# Side-chain substitutions in a minibinder against bacterioferritin

The starting design was a helical minibinder of 63 residues that had no reliably predicted position on its target, the iron-storage protein bacterioferritin. All structures and binding effects described here were computed, not measured.

Target sequence: MTKNEAIAKLAELAAVWYGNSKQHAVFAAYNKFNGYNKLAEKFAEEASEEFAEANEAINRLIELGCQPTDLATAIKTVEFDLSADPKEQLELDLKYGTDDSAIQELSLLSQAFADDYITQELIQKWIKGEKEHIDWNRQHRQLIEKVGYDNYLLEML

Starting binder sequence: MSFAERIGRRVSGDPILAAAYELLLERKAEKEAEDEDEEEDEEEEDQEDMRLFLQAVDAVEAQ

Predicted starting complex, target first:
């Protein structure tokens, strides 16, 4: 991946993270309305973290010399499916790359910035955050499988 | 009431899950006996107990 391709990819990640932030905010709202308070709090936290990550990507792009026209990609609308059902919300996370492929993409992006320790540090932080969400998602899907959905939902109140 | 306290009652009718629950309690007691408790918030403790419970289920199922 060339440096110019990596800069373009960073802008695309910002757009995706803005979209994921909105998606997770809606999941949080549905879960709160339905009384699944633990899930609502977790998805609200994720939404806030993703918004901050997108902003960090924008800030770094500006520091790397991007002009306003270069940033149009970073604010494009990225559409995400929605669901009011917690089990489907967990599956939608997998569909939109909350898995090891997201770590692999960030790792490749990191290699393109090997001589840029500021951007490297940001990407390493993002990898850690993504890993934590992937582990959380897997744990919750496994709990549904092992104890049943009704018991799982009672744990999320 | 913690995850560990809640899950035991919900799964008592399933022999595999009930055995996993007993193993969870044993492992928690061993951990507490090894050192002084560091305070964790409720969310962090529940996530760790959930992880230990899932590991216990896997261990019982492997028997």
């Amino acid at each position: 991946m060339t440096k110019n391709e990596a800069i373009a990819k960073l802008a695309e990640l910002a757009a995706v993270w803005y979209g994921n932030s909105k998606q997770h905010a809606v999941f949080a709202a549905y879960n709160k309305f339905n009384g699944y308070n633990k899930l609502a709090e977790k998805f609200a936290e994720e939404a806030s973290e993703e918004f901050a990550e997108a902003n960090e990507a924008i800030n770094r792009l500006i520091e790397l010399g991007c002009q306003p026209t270069d940033l149009a990609t970073a604010i494009k609308t990225v559409e995400f499916d929605l669901s009011a059902d917690p089990k489907e919300q967990l599956e939608l996370d997998l569909k939109y790359g909350t898995d090891d492929s997201a770590i692999q993409e960030l790792s490749l992006l990191s290699q393109a910035f090997a001589d840029d320790y500021i951007t490297q540090e940001l990407i390493q932080k993002w990898i850690k955050g993504e890993k934590e969400h992937i582990d959380w998602n897997r744990q919750h899907r496994q709990l549904i499988e092992k104890v049943g959905y009704d018991n799982y939902l009672l744990e999320m109140l | 009431m913690s995850f560990a306290e809640r899950i035991g009652r919900r799964v008592s009718g399933d022999p595999i899950l009930a055995a996993a629950y007993e193993l969870l309690l044993e492992r928690k007691a061993e951990k507490e006996a090894e050192d002084e408790d560091e305070e964790e918030d409720e969310e962090e403790e529940d996530q760790e107990d959930m992880r230990l419970f899932l590991q216990a289920v896997d261990a019982v199922e492997a028997q």

Each variant was made from, and compared with, the best design so far, termed the reference. Substituted residues always belong to the binder.

1. With histidine in place of Phe3, in helix 1, the binder was predicted to underperform the starting design. The substitution made the ring smaller and more polar, but neither design was placed reliably enough for contacts to explain the loss.

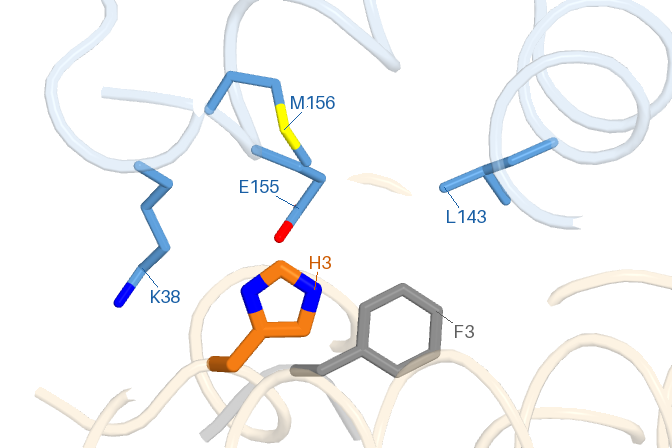
Histidine in place of Phe3 near target Lys38, Leu143, Glu155 and Met156, with the old side chain gray, the new one orange and target residues blue. Here and below, any dashes link polar atoms that lie close in one sampled model; a bond that most other predictions lack is treated as absent in the text.

2. Glutamate in place of Arg6 and glycine in place of Arg10 (helix 1), with leucine in place of Asp46 and lysine in place of Arg51 (helix 3), were predicted to leave a poorer binder than the reference. The binding mode remained uncertain, and no single substitution could be blamed.

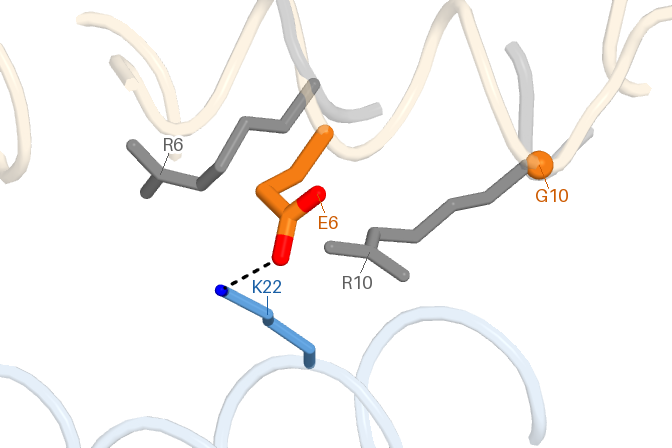
Glycine in place of Arg10 and glutamate in place of Arg6, with target Lys22, the old binder overlaid on the new pose.

3. In the variant with lysine in place of Phe3 and asparagine in place of Asp58, in helices 1 and 3, the predicted hold on the target was weaker. Both substitutions made the binder less negative, but there was no dependable interface from which to infer a cause.

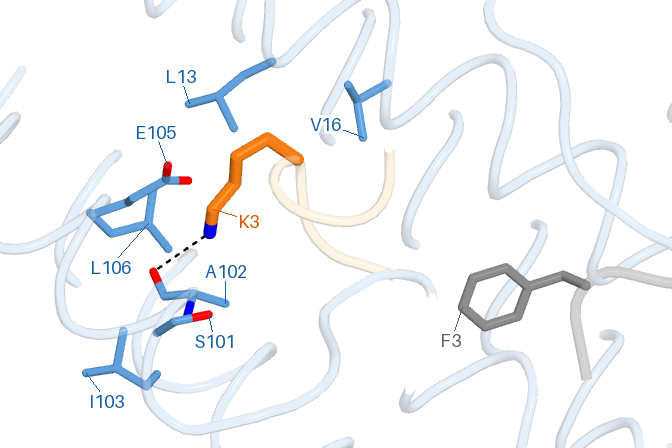
Lysine in place of Phe3, with target residues including Leu13, Val16, Glu105 and Leu106, the old binder overlaid on the new pose.

4. The variant carrying phenylalanine in place of Leu17 (helix 2) and isoleucine in place of Phe53 (helix 3) was modelled as a weaker binder. Both positions stayed hydrophobic while changing shape. The placement was again too uncertain to interpret, and the starting design remained the reference.

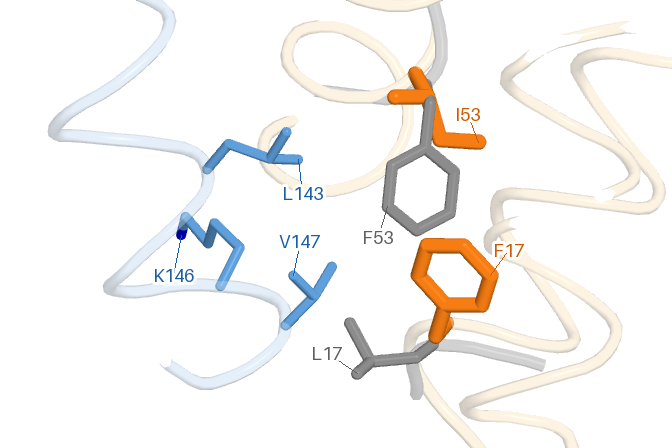
Phenylalanine in place of Leu17 and isoleucine in place of Phe53, with target Leu143, Lys146 and Val147.

5. With arginine in place of the binder's Glu45, in helix 3, the modelled complex seemed more tightly bound. The binder now adopted a defined position, although Arg45 made no lasting contact with the target. The charge reversal may have eased repulsion within a very acidic stretch of the binder, but the contacts did not establish this. This variant became the reference.

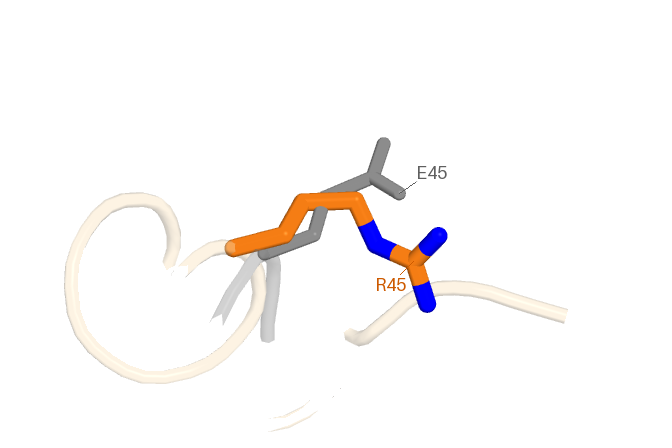
Arginine in place of binder Glu45, with no target residue near enough to draw.

6. With lysine in place of Phe3, the binder was predicted to underperform the new reference by a wide margin. The phenyl ring had rested against target Leu143 and Glu155, whereas the variant could not be placed with confidence. A flexible, charged side chain probably made a poor partner for the nonpolar leucine.

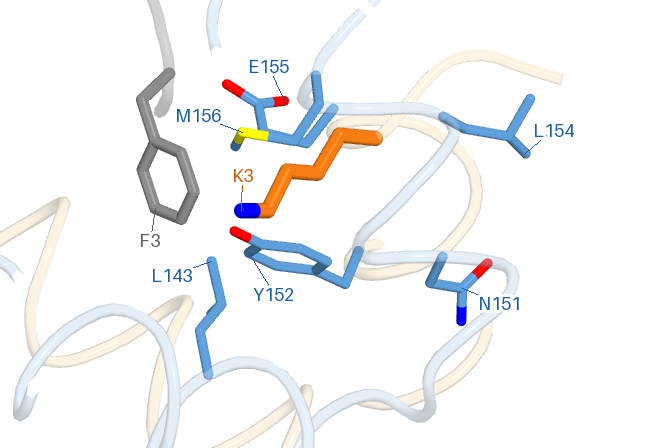
Lysine in place of Phe3, overlaid on the earlier pose, with target residues including Leu143, Leu154 and Glu155.

7. Against the reference, arginine in place of Phe3 was predicted to leave a far poorer binder. The defined arrangement, with the ring against target Leu143 and Glu155, was again lost. Together with the histidine and lysine results, this suggested a preference for a nonpolar side chain here.

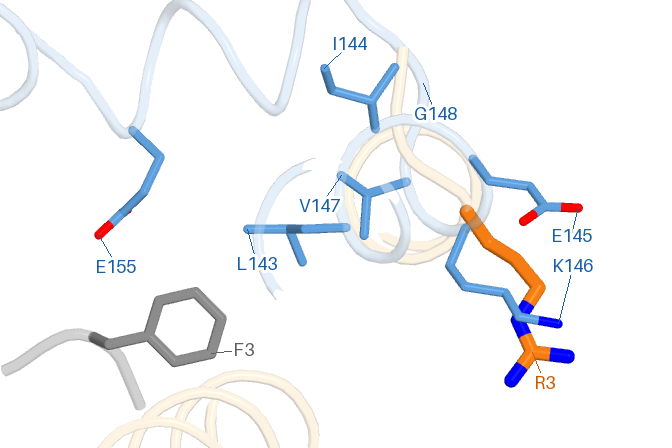
Arginine in place of Phe3, overlaid on the earlier pose, with target Leu143 through Gly148 and Glu155.

8. In the variant with tyrosine in place of Leu17, the computed hold on the target was much weaker. Leu17 had reached from helix 2 to target Val147, and with tyrosine the binder's position became uncertain. The larger, hydroxyl-bearing ring may have fitted this small aliphatic contact poorly.

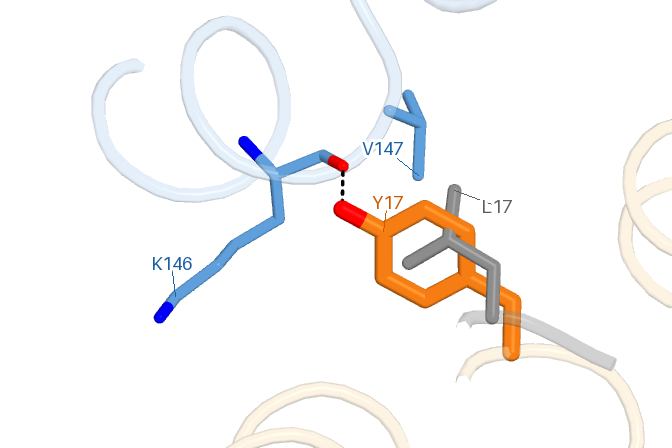
Tyrosine in place of Leu17, with target Lys146 and Val147.

9. The variant with aspartate in place of both Leu17 and Val57 was predicted to be a much weaker binder. Leu17 had touched target Val147, and Val57, in helix 3, had lain against target Lys146, but the variant had no settled orientation. Placing carboxylates at packing sites was probably costly, although the two effects could not be separated.

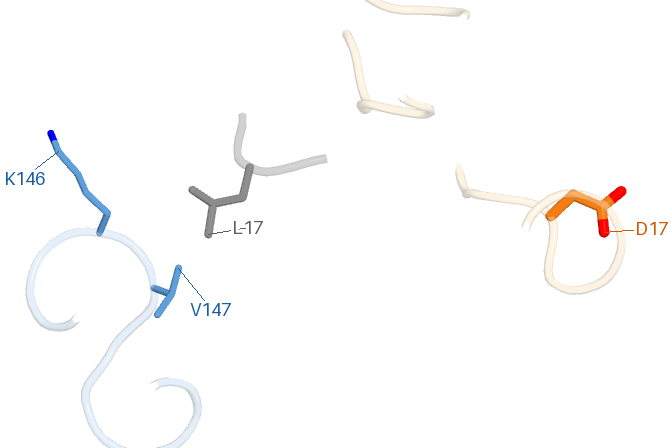
Aspartate in place of Leu17, overlaid on the earlier pose, with target Lys146 and Val147.

10. With valine in place of Arg10 and glutamate in place of Val57, the modelled complex seemed far more loosely bound. Arg10 had packed against target Leu154 and Glu155, hydrogen-bonding to the backbone of the former and forming a salt bridge with the latter, while Val57 had met target Lys146. No reliable interface remained, and either substitution could have been responsible.

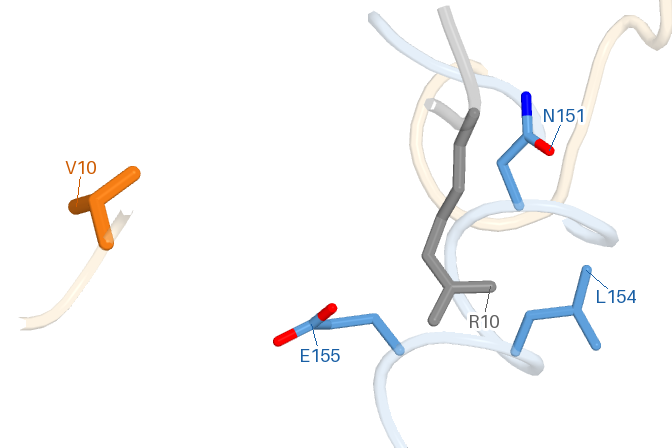
Valine in place of Arg10, overlaid on the earlier pose, with target Asn151, Leu154 and Glu155.

11. With valine in place of Phe53, the binder was predicted to fall far short of the reference. This helix 3 ring had spanned target Leu143 and Val147, and without it the binding mode was unresolved. Valine, although hydrophobic, was probably too short to cover both residues.

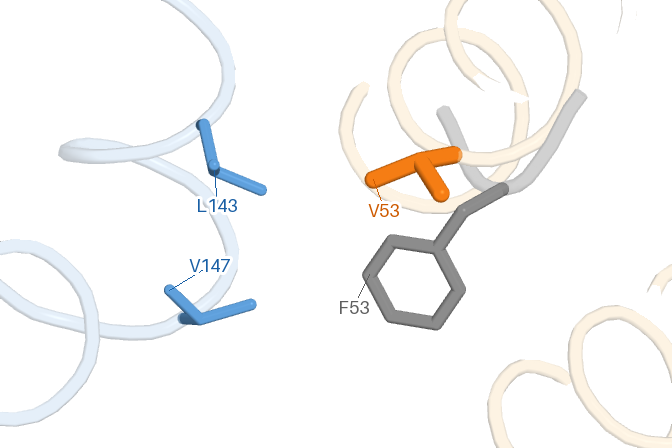
Valine in place of Phe53, overlaid on the earlier pose, with target Leu143 and Val147.

12. Glutamate in place of Leu17 was predicted to leave a much poorer binder than the reference. Leucine's contact with target Val147 gave way to an uncertain placement, plausibly because a carboxylate gains little beside valine in return for shedding water. The design from variant 5 remained the reference.

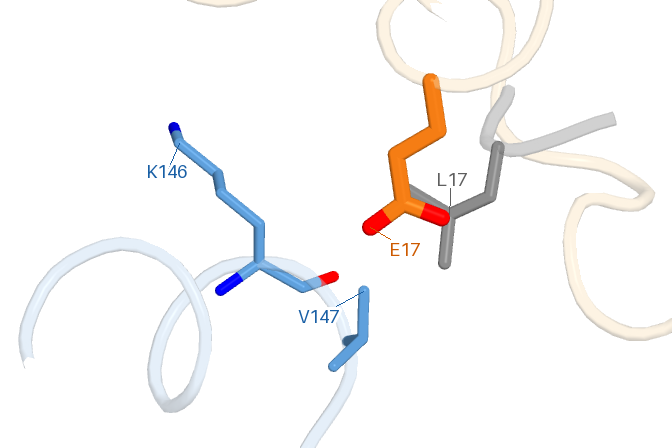
Glutamate in place of Leu17, with target Lys146 and Val147.

13. In the variant with glutamine in place of Arg51 and isoleucine in place of Leu54, both in helix 3, the predicted hold was stronger. Arg51 had grazed target Gln139, and Gln51 lightly brushed both Gln139 and Gln142. Ile54 kept leucine's packing against target Gln139, Gln142, Leu143 and Lys146. Elsewhere, binder Val11 and Leu17 lost contact with target Val147, and binder Glu43 lost its salt bridge to target Lys42. These changes did not readily explain the gain, and both substitutions were carried forward.

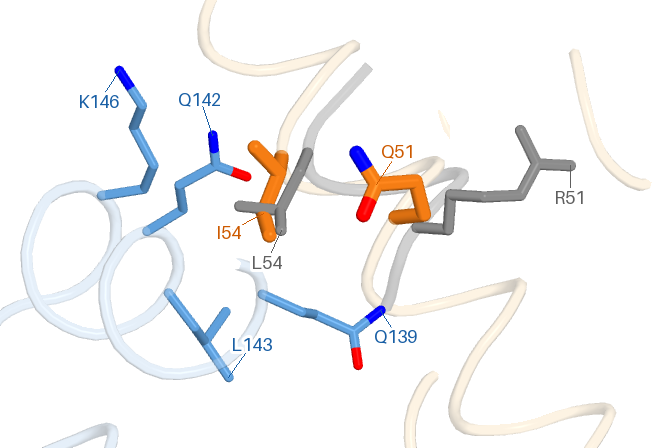
Isoleucine in place of Leu54 and glutamine in place of Arg51, with target Gln139, Gln142, Leu143 and Lys146.

14. The variant with aspartate in place of Gln55, in helix 3, was computed to be a stronger binder. Neither side chain engaged the target consistently, so direct contacts offered no explanation. Asp55 was retained.

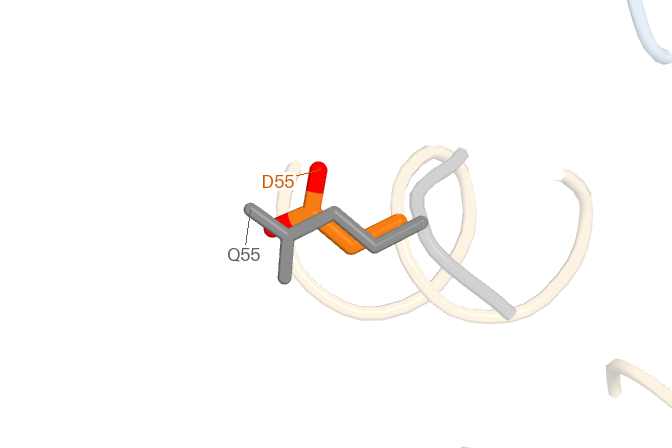
Aspartate in place of Gln55, with no target residue near enough to draw.

15. With isoleucine in place of Arg10, the modelled complex seemed far more tightly bound. Arginine's hydrogen bond to the backbone of target Leu154 and its salt bridge with Glu155 were given up, while packing spread from Leu154 alone to Asn151, Leu154 and Glu155. Binder Arg6 gained packing against target Lys38, and binder Leu17 and Glu43 regained their contacts with target Val147 and Lys42, although binder Glu61 lost a salt bridge to target Lys146. A compact hydrophobic side chain may have seated helix 1 better. If so, the loss in variant 10 reflected Glu57 or valine's shorter reach. The Ile10 design became the reference.

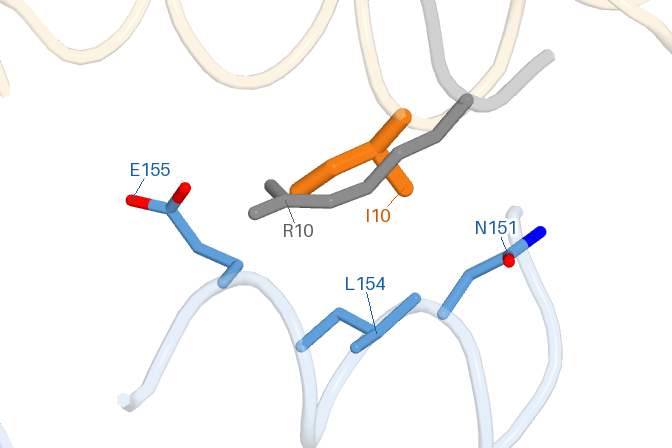
Isoleucine in place of Arg10, with target Asn151, Leu154 and Glu155.

16. With phenylalanine in place of Arg6, the binder was predicted to underperform the reference severely. Arg6 had packed against target Lys38, despite their like charges, and against Glu155, with which it formed a salt bridge. Phe6 instead lay on target Asn151, Leu154 and Glu155. Binder Ile10 shifted from the last two to target Val147, which binder Leu17 no longer touched. Binder Phe3 gained contact with target Leu143, and binder Asp46 approached the like-charged target Glu155. Besides removing the salt bridge, the ring appeared to have displaced Ile10 from its site. Arg6 was kept.

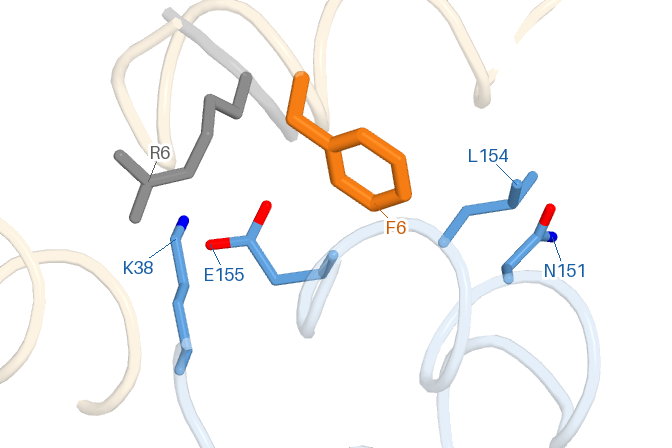
Phenylalanine in place of Arg6, with target Lys38, Asn151, Leu154 and Glu155.

17. Arginine in place of Ala19 and histidine in place of Tyr21 (helix 2), with arginine in place of both Glu48 and Glu61 (helix 3), were predicted to yield a better binder. Positions 19, 21 and 48 had no persistent target contact before or after. Glu61 had only skimmed target Lys146, whereas Arg61 hydrogen-bonded to its backbone. That bond or the binder's reduced negative charge may have helped, but no substitution was tested alone. All four were carried forward.

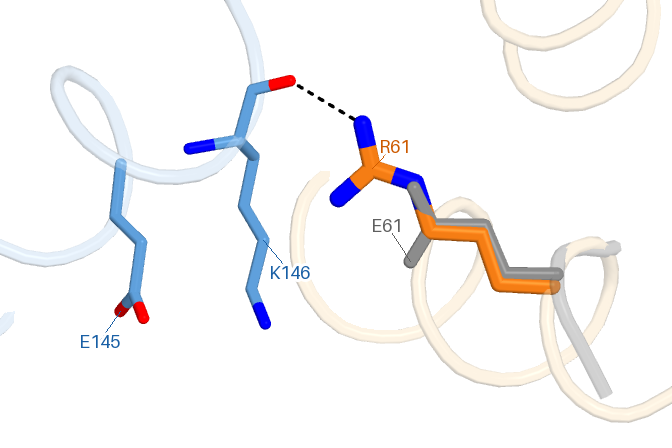
Arginine in place of Glu61, with target Glu145 and Lys146.

18. In the variant with histidine in place of Met50, in helix 3, the predicted hold was much weaker. Like methionine, histidine packed against target Gln139, His140 and Leu143. It added a hydrogen bond to the Gln139 backbone, and binder Gln51 gained one to target Arg138, but binder Ile54 lost contact with target Leu143 and Lys146. The rigid, polar ring probably disturbed neighboring packing that was worth more than the new hydrogen bonds. Met50 was kept.

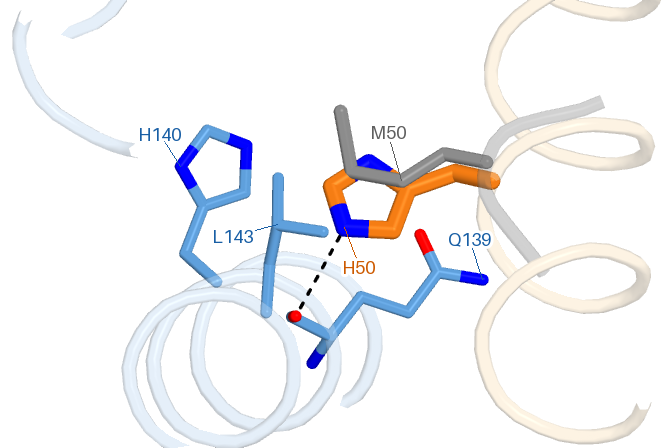
Histidine in place of Met50, with target Gln139, His140 and Leu143.

The best design overall was variant 17, which had a confidently modelled interface and was predicted to bind far better than the starting design. It carried Ile10, Arg19, His21, Arg45, Arg48, Gln51, Ile54, Asp55 and Arg61.

Final binder sequence: MSFAERIGRIVSGDPILARAHELLLERKAEKEAEDEDEEEDEEERDQRDMQLFIDAVDAVRAQ

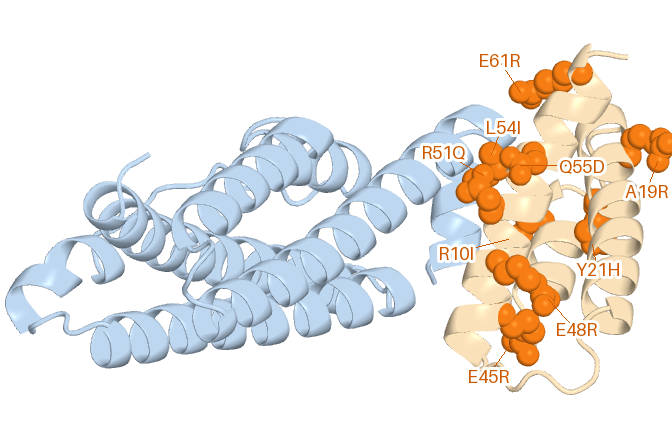
The final complex, with the target pale blue, the binder pale orange and side chains that differ from the start as orange spheres.

The predictions favored nonpolar coverage of the target's helical surface around Leu143, Lys146 and Val147. The binder supplied it through flexible Met50, aromatic Phe53 and branched Ile54 and Val57 in helix 3, with aliphatic Leu17 in helix 2. In helix 1, they favored phenylalanine at position 3, arginine at position 6 to pair with target Glu155, and isoleucine at position 10 against target Asn151, Leu154 and Glu155. Polar contacts bordered this packing: binder Gln47 and Gln51 hydrogen-bonded with target Gln139, while binder Asp58 and Arg61 engaged the charge and backbone of target Lys146, respectively. Binder Arg45 and Asp55 were also favored despite lacking steady target contacts. The predictions argued against polar or charged residues at position 3, tyrosine or acidic residues at 17, a small side chain at 53, phenylalanine at 6 and histidine at 50. Acidic residues at 57 also appeared best avoided, although they were tested only alongside other substitutions.